The target is a phage tail protein, represented by a sequence that may be one domain of it: MAISFLVSSNSTVNIYLSFDPSIQLDDDQRTEYLTTGVFNGIAQEDATKFTLKALSPAEREEAEMKAGSFTRSELGRLLWIESPDDDKEKATWHHALSEEEKQALSSYQAYLNRVYLEMIDASLVSIDGEDANLESIQTIRPEAHRIQAITELVLHIQRISLVGDVGK

The starting minibinder has the sequence: SSEEEEEEEEEEVLSKIRKLFPEAKKKILELFKLLEKIEEALADDDDEDDREDLYKSKDQTFAKIMDILFELEKEARKIIRKYRQ

This is the structural model for those sequences.
């Protein structure tokens, strides 16, 4: 198996989103791509190419600061982890939360969203060779695809950033 | 040589980190499928209460994904920190 991780923290990688209509990945290939970075699918010429750079620990910390690290609610995080998976149980559980607990949960969710957008903003070099910004990501529709795009970009950013950290 | 020892240590650390990712990514892929089902339900449902519940479910699904990503990075950094002392 070819090693798909970068050996240098200064390198960039090009990635595709797994739901891009111009690429073909089955479920096993998608899992492999997201876990290892090895793309065994087919990409047509018009597939959208995202160029990412690794983030250092300092750049990751900066993203957290820009997201407002003082707003990260530890109570909100614990509430989220302990929330029931079943929709009916979750609704009852959420209804029973105090206003403070509801605010903490909402604050944690908002903080995480901001952190990941800041990480993408810091890591995204270009889209199809052109300077890029977050607006291109935030306009993706349907919303499920926007969420998937953010998630996949963060997975790739984490992968290349952690490889770089180990090599230092 | 010390270069060979560093490469062996790095590979051991990468192996530990690699073991963290498959389970979390499998869960994320399941959550992606849930998001698609929520979007399909929203396309077919015009009841305001049902739609509000579906939007809340979508937001909560996204929050679960984000928490998994956060915990994965946090655990991976702990492994790296232990190795570097």
């Amino acid at each position: 198996m070819a090693i798909s991780f970068l050996v240098s923290s200064n390198s960039t990688v090009n990635i595709y989103l797994s739901f891009d209509p111009s690429i073909q990945l089955d479920d096993d290939q998608r899992t492999e791509y997201l876990t290892t970075g090895v793309f065994n699918g087919i990409a047509q010429e018009d597939a959208t190419k995202f160029t990412l750079k690794a983030l250092s620990p300092a750049e990751r910390e900066e993203a957290e600061m820009k997201a407002g690290s003082f707003t990260r609610s530890e109570l909100g995080r614990l509430l989220w982890i302990e929330s029931p998976d079943d929709d009916k149980e979750k609704a009852t559980w959420h209804h029973a939360l105090s206003e403070e607990e509801k605010q903490a949960l909402s604050s944690y969710q908002a903080y995480l969203n901001r952190v990941y957008l800041e990480m993408i903003d810091a890591s995204l070099v270009s889209i199809d060779g052109e300077d890029a910004n977050l607006e291109s990501i935030q306009t993706i529709r349907p919303e499920a695809h926007r969420i998937q795009a953010i998630t996949e970009l963060v997975l790739h950013i984490q992968r290349i950033s952690l490889v770089g950290d180990v090599g230092k | 040589s010390s270069e060979e020892e560093e490469e062996e240590e790095e590979e051991e650390v990468l192996s530990k980190i690699r073991k963290l990712f498959p389970e979390a990514k499998k869960k994320i892929l399941e959550l992606f499928k849930l998001l698609e089902k929520i979007e399909e339900a929203l396309a077919d449902d015009d009841d305001e209460d049902d739609r509000e519940d579906l939007y809340k479910s979508k937001d909560q699904t996204f929050a679960k994904i984000m928490d998994i990503l956060f915990e994965l990075e946090k655990e991976a950094r702990k492994i790296i920190r232990k190795y570097r002392q």

All structures and effects on binding described here are computed, and none has been measured.

The first variant carries Ala76→Gly, in the binder's second helix, and ranks higher than the starting design. The alanine methyl rests against target Leu162, whereas glycine, with no side chain, hardly reaches it. Binder Ile17, on the first helix, now meets Leu162, while binder Glu73 loses its hydrogen bond to target Gln158 and binder Ile80 leaves target Val166. Removing the methyl may let the leucine settle more closely against the two helices. This variant becomes the reference, the best design so far and the one on which further edits are made.

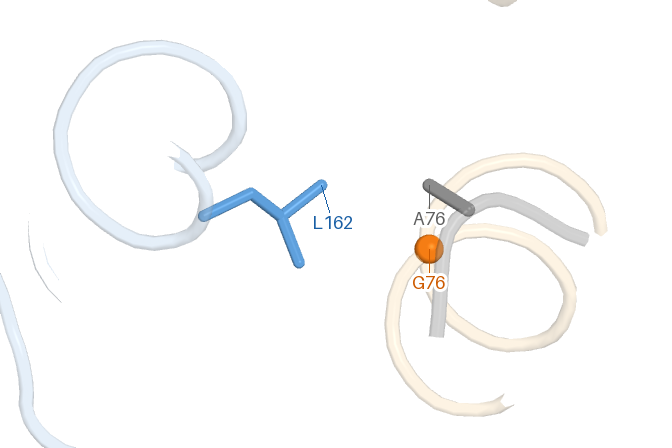
Ala76→Gly beside target Leu162, with the old side chain in gray, the new residue in orange and the target in blue. In every panel, a dashed line is a polar contact in that particular model; the text follows the consensus of the predictions, so the two can differ.

Ala63→Gly, also in the second helix, leaves predicted binding essentially unchanged. Alanine lies against target Trp80, and glycine only grazes that residue and target Gln109; farther along, binder Ile80 regains target Val166. The methyl seems to be neither an important contact nor an obstruction, and the reference keeps Ala63.

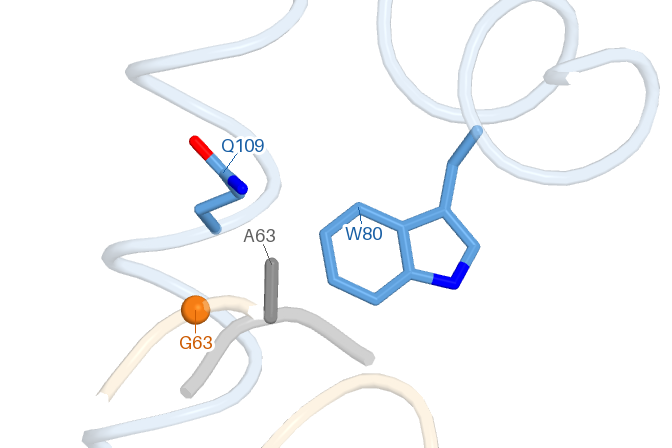
Ala63→Gly with target Trp80 and Gln109.

With Phe62→Tyr, the design is expected to be a stronger binder. This second-helix ring keeps its contact with target Ile147 and now also lies against target Asn113 and hydrogen bonds to it. Elsewhere, binder Met66 reaches target Trp80 and binder Ile80 reaches target Val166. Tyrosine plausibly suits a site where a hydrophobic side chain adjoins an amide, since it offers a ring to one and a hydroxyl to the other. The edit is carried forward.

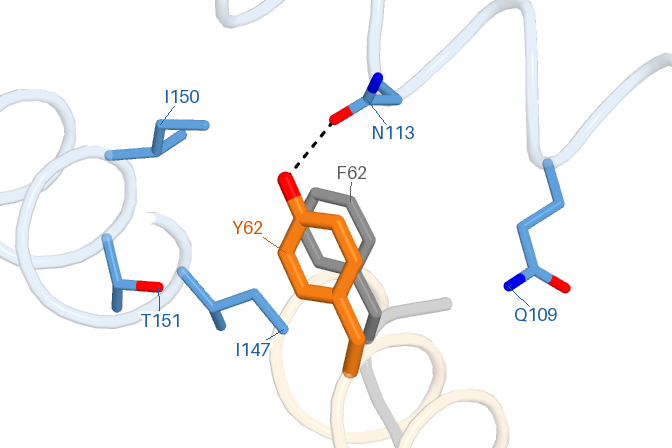
Phe62→Tyr among target Gln109, Asn113, Ile147, Ile150 and Thr151.

The combination of Glu39→Asp, Phe70→Asn and Ile80→Val ranks lower than the reference. In the first helix, Asp39 keeps the hydrogen bond to the backbone of target Ala144 and avoids the like charge of target Glu143, but no longer touches target Pro142. In the second, Asn70 retains a backbone hydrogen bond to target Tyr116 while giving up the ring's contact with target Leu112, and Val80 touches target Asp165 but not Val166. Binder Glu36 and Met66 also lose target His145 and Trp80, respectively, although binder Glu73 recovers its bond to target Gln158. Reduced hydrophobic contact is a likely cause, but no single edit can be blamed, and none is kept.

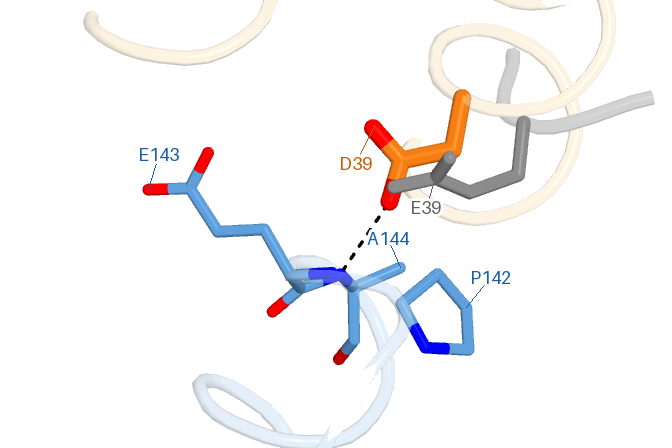
Glu39→Asp with target Pro142, Glu143 and Ala144.

When Leu72→Phe, Tyr83→Val and Arg84→Gln are made together in the second helix, predicted binding is reduced. Phe72 presses against target Leu155, Gln158 and Arg159, a surface that leucine only skims. However, Val83 loses the tyrosine's contact with target Val166, and Gln84 loses the arginine's hydrogen bond to the backbone of target Asp165 and its contact with target Lys168. Binder Phe21 withdraws from target Leu155 and Gln158, and binder Leu14 from target Val166. The new ring may displace Phe21, or the shorter residues at the helix end may be responsible. The reference stands.

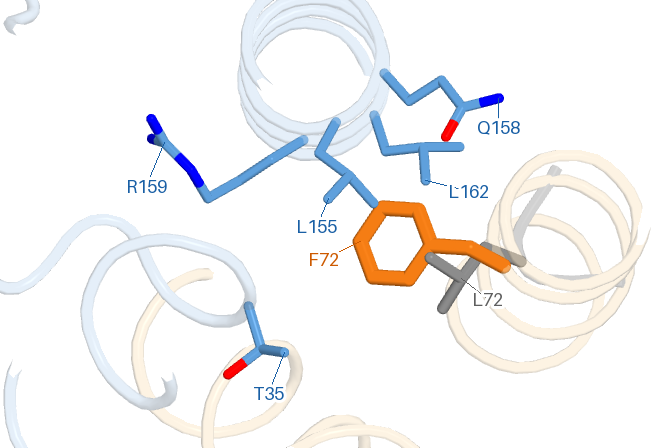
Leu72→Phe with target Thr35, Leu155, Gln158, Arg159 and Leu162.

A variant bearing Lys25→Thr, Met66→Leu and Glu71→Gly ranks higher. In the first helix, Lys25 touches only target Thr31, whereas Thr25 also fits against target Leu34 and Thr35 and hydrogen bonds to the latter. In the second, Leu66 keeps the methionine's contacts with target Trp80, Gln109, Leu112 and Tyr116, though it loses target Asn113 and the backbone hydrogen bond to Tyr116. Position 71 has no lasting contact before or after. The threonine's fit is an attractive explanation, but the less flexible leucine or the removal of a charge could also contribute. All three edits enter the reference.

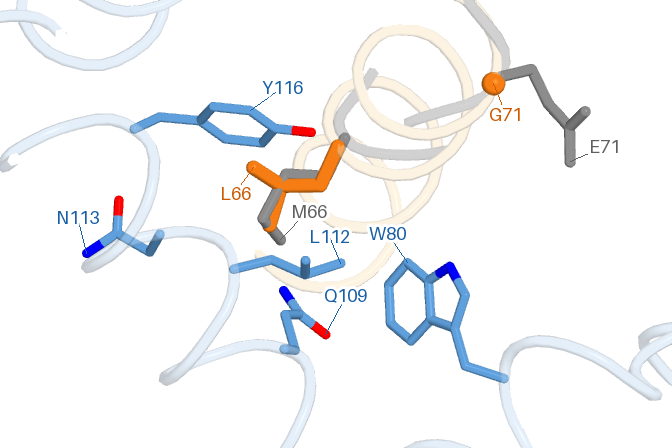
Met66→Leu and Glu71→Gly, shown with target Trp80, Gln109, Leu112, Asn113 and Tyr116.

Made alone, Ile80→Val ranks level with the reference and is not adopted. The shorter side chain again keeps target Asp165 and loses target Val166, while binder Arg84 gains a hydrogen bond to the Val166 backbone. This suggests that the earlier decline involving Val80 owes more to Asp39 or Asn70, although the reference has changed in between.

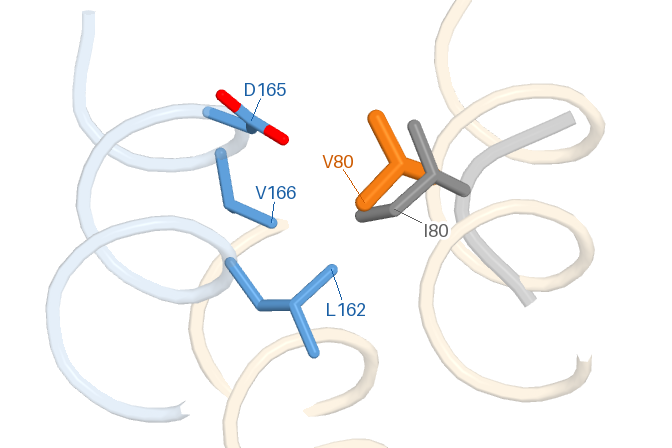
Ile80→Val with target Leu162, Asp165 and Val166.

Ser2→Thr makes no appreciable difference to predicted binding. The position lies at the start of the first helix, where neither residue engages the target, so the added methyl has no partner there. Ser2 stays.

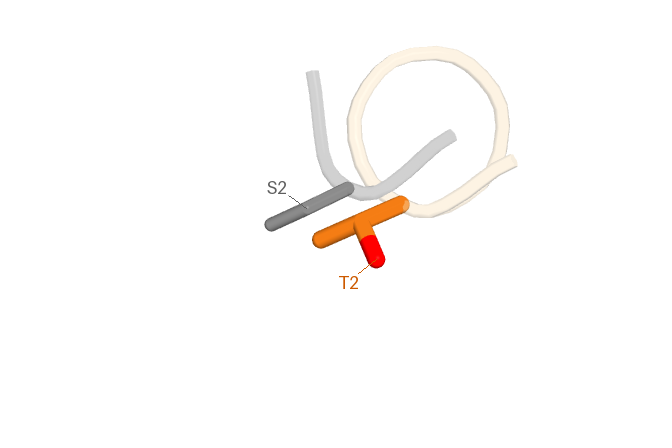
Ser2→Thr, with no target residue near enough to be drawn.

After Glu36→Gln, the design is expected to bind about as well as the reference. The first-helix glutamate hydrogen bonds to target His145 and Gln148, whereas glutamine merely brushes target Ala144 and His145. Binder Phe70 meanwhile gains contact with target Ile81. Either that compensates, or the hydrogen bonds are worth little, as is common where water competes for polar groups. The edit is set aside.

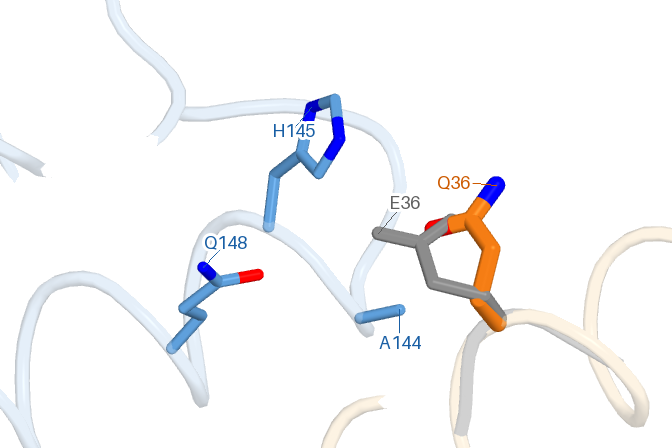
Glu36→Gln with target Ala144, His145 and Gln148.

Ala63→Gly, repeated on the present reference, again has no clear effect on rank. As before, the methyl's contact with target Trp80 gives way to a faint approach to Trp80 and target Gln109. The nearby Tyr62 and Leu66 of the binder apparently do not alter this tolerance, and alanine is retained.

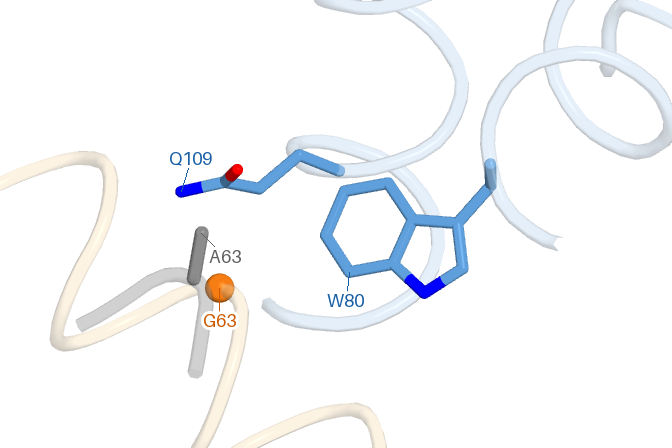
Ala63→Gly next to target Trp80 and Gln109.

For Phe32→Thr, in the first helix, predicted binding is about the same. The ring spans target Gln148, Thr151 and Glu152, while threonine reaches only Gln148. Hydrogen bonds from binder Glu36 to target Gln148 and from binder Glu39 to the backbone of target Ala144 also disappear. The contacts do not explain why these losses cost so little, though a ring may gain little from such polar partners. The reference keeps Phe32.

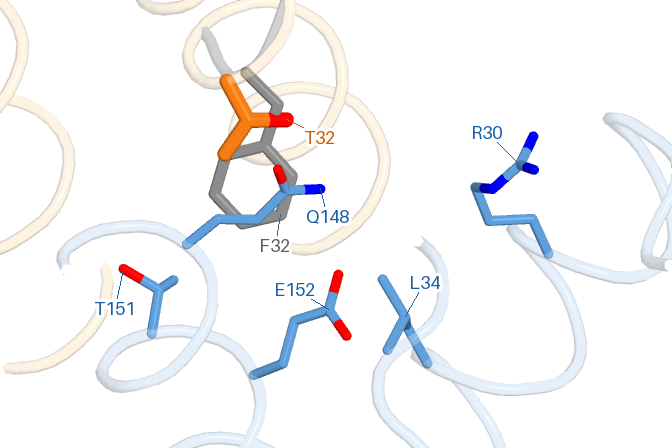
Phe32→Thr with target Arg30, Leu34, Gln148, Thr151 and Glu152.

The Asp59→Ser variant ranks alongside the reference and is not taken forward. Both residues, early in the second helix, hydrogen bond to target Gln109 through backbone and side chain. A small polar group appears sufficient for this neutral amide partner, with or without a negative charge.

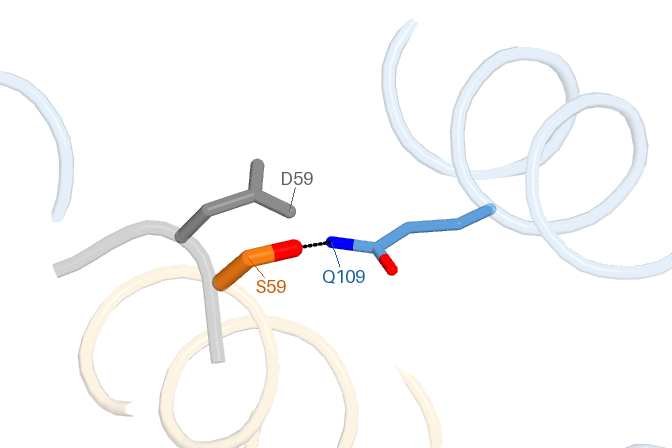
Asp59→Ser with target Gln109.

Together, Glu10→Lys, Pro22→Tyr and Asp67→Leu leave predicted binding much as it is. In the first helix, Lys10 touches target Val166 as glutamate does, probably through the aliphatic stem they share, and Tyr22 meets target Thr31 where proline meets target Thr35. In the second, Leu67 stays against target Trp80 but cannot make the aspartate's hydrogen bond to it. Binder Phe21 replaces binder Ile17 on target Leu162, and binder Thr25 loses its bond to target Thr35. The edits may be individually neutral or may offset one another, and none is retained.

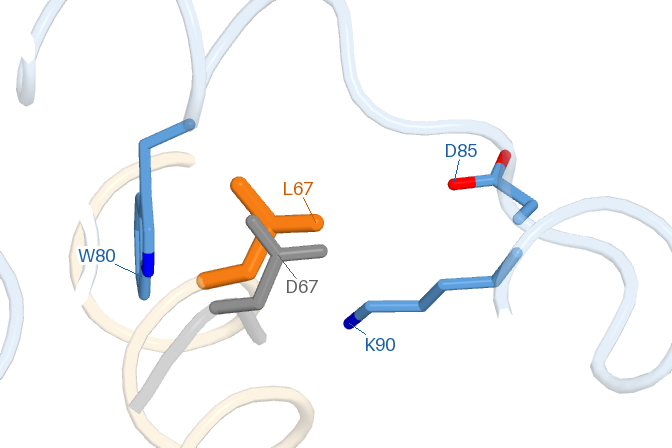
Asp67→Leu with target Trp80, Asp85 and Lys90.

Arg84→Ser is expected to give neither a stronger nor a weaker binder. At the end of the second helix, arginine hydrogen bonds to the backbone of target Asp165 and Lys168, while serine makes no persistent contact. Bonds between chain ends, which are often mobile, may contribute little. Arg84 remains, but its loss now seems a less likely cause of the decline in the variant with Phe72, Val83 and Gln84.

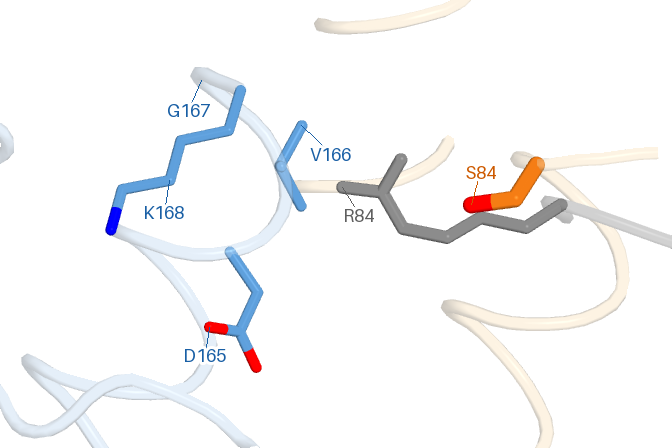
Arg84→Ser with target Asp165, Val166, Gly167 and Lys168.

Arg77→Lys does not noticeably shift the ranking. Lysine preserves the salt bridge from the second helix to target Glu64 and avoids the arginine's close approach to the like charge of target Arg60. That repulsion is presumably minor, perhaps because acidic residues lie nearby. The reference is unchanged.

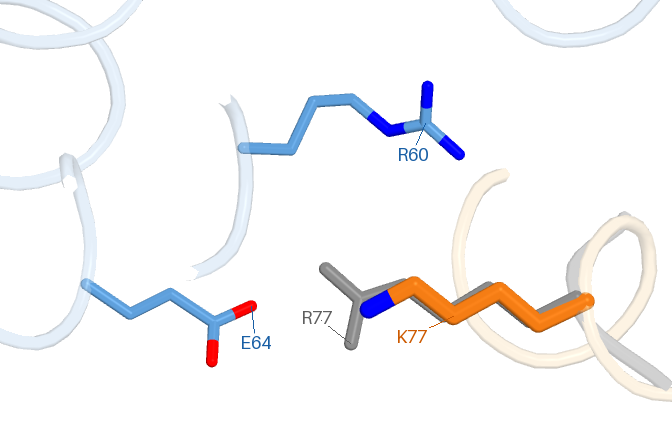
Arg77→Lys with target Arg60 and Glu64.

With Gly76→Phe, predicted binding is greatly reduced. The ring lies against target Gln158 and Leu162, binder Ile80 also reaches Leu162, and binder Glu73 regains its bond to Gln158. Yet binder Leu14 loses target Val163, binder Leu66 loses target Leu112, and binder Asp59 loses its backbone hydrogen bond to target Gln109. Such widely spread losses suggest that the ring props the binder out of position. This fits the order at position 76, where glycine ranks above alanine and far above phenylalanine. The edit is discarded.

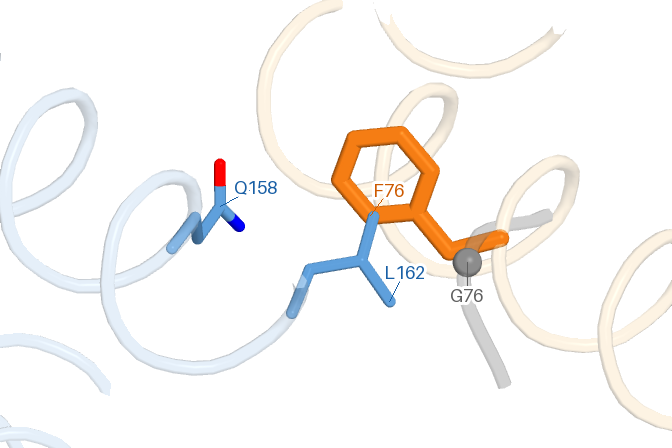
Gly76→Phe with target Gln158 and Leu162.

The best design overall carries Lys25→Thr, Phe62→Tyr, Met66→Leu, Glu71→Gly and Ala76→Gly. It ranks far higher than the starting design, and its interface is predicted with confidence.

Its sequence is: SSEEEEEEEEEEVLSKIRKLFPEATKKILELFKLLEKIEEALADDDDEDDREDLYKSKDQTYAKILDILFGLEKEGRKIIRKYRQ

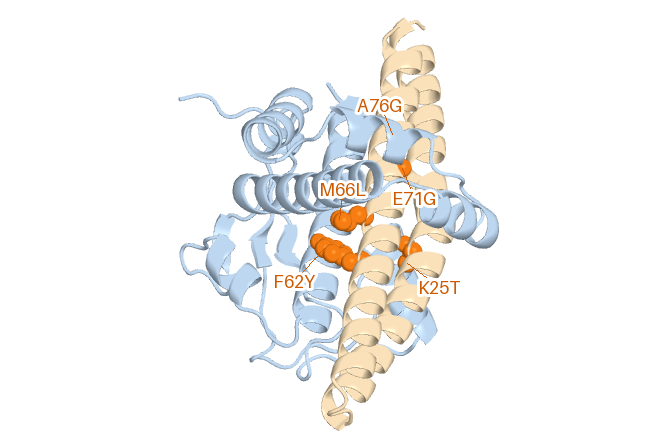
The final complex, with the target in pale blue, the binder in pale orange and the side chains that differ from the start as orange spheres.

Against this target, the predictions favor a largely hydrophobic face formed by both binder helices. Binder Ile28, Leu35, Ile65 and Leu69 cover target Ile147, Thr151, Val154 and Leu155, and binder Leu66 sits among target Trp80, Leu112 and Tyr116. Binder Val13, Leu14, Ile17 and Phe21 extend this face along the target from Leu155 to Val166. Most of these roles rest on modelled contacts alone. The clearest preferences, each isolated by a single edit, are for glycine at binder position 76, opposite target Leu162, and for tyrosine at 62, where it can pair with target Asn113 while covering target Ile147. Binder Thr25, Leu66 and Gly71 are favored as a set.

The predictions tolerate the individual replacements tried at binder positions 2, 32, 36, 59, 63, 77, 80 and 84. They disfavor the combination that strips the ring from position 70 while shortening 39 and 80, and the one that enlarges 72 while shortening 83 and 84. Above all they disfavor bulk at position 76, where added local contact appears to come at the expense of fit along the rest of the interface.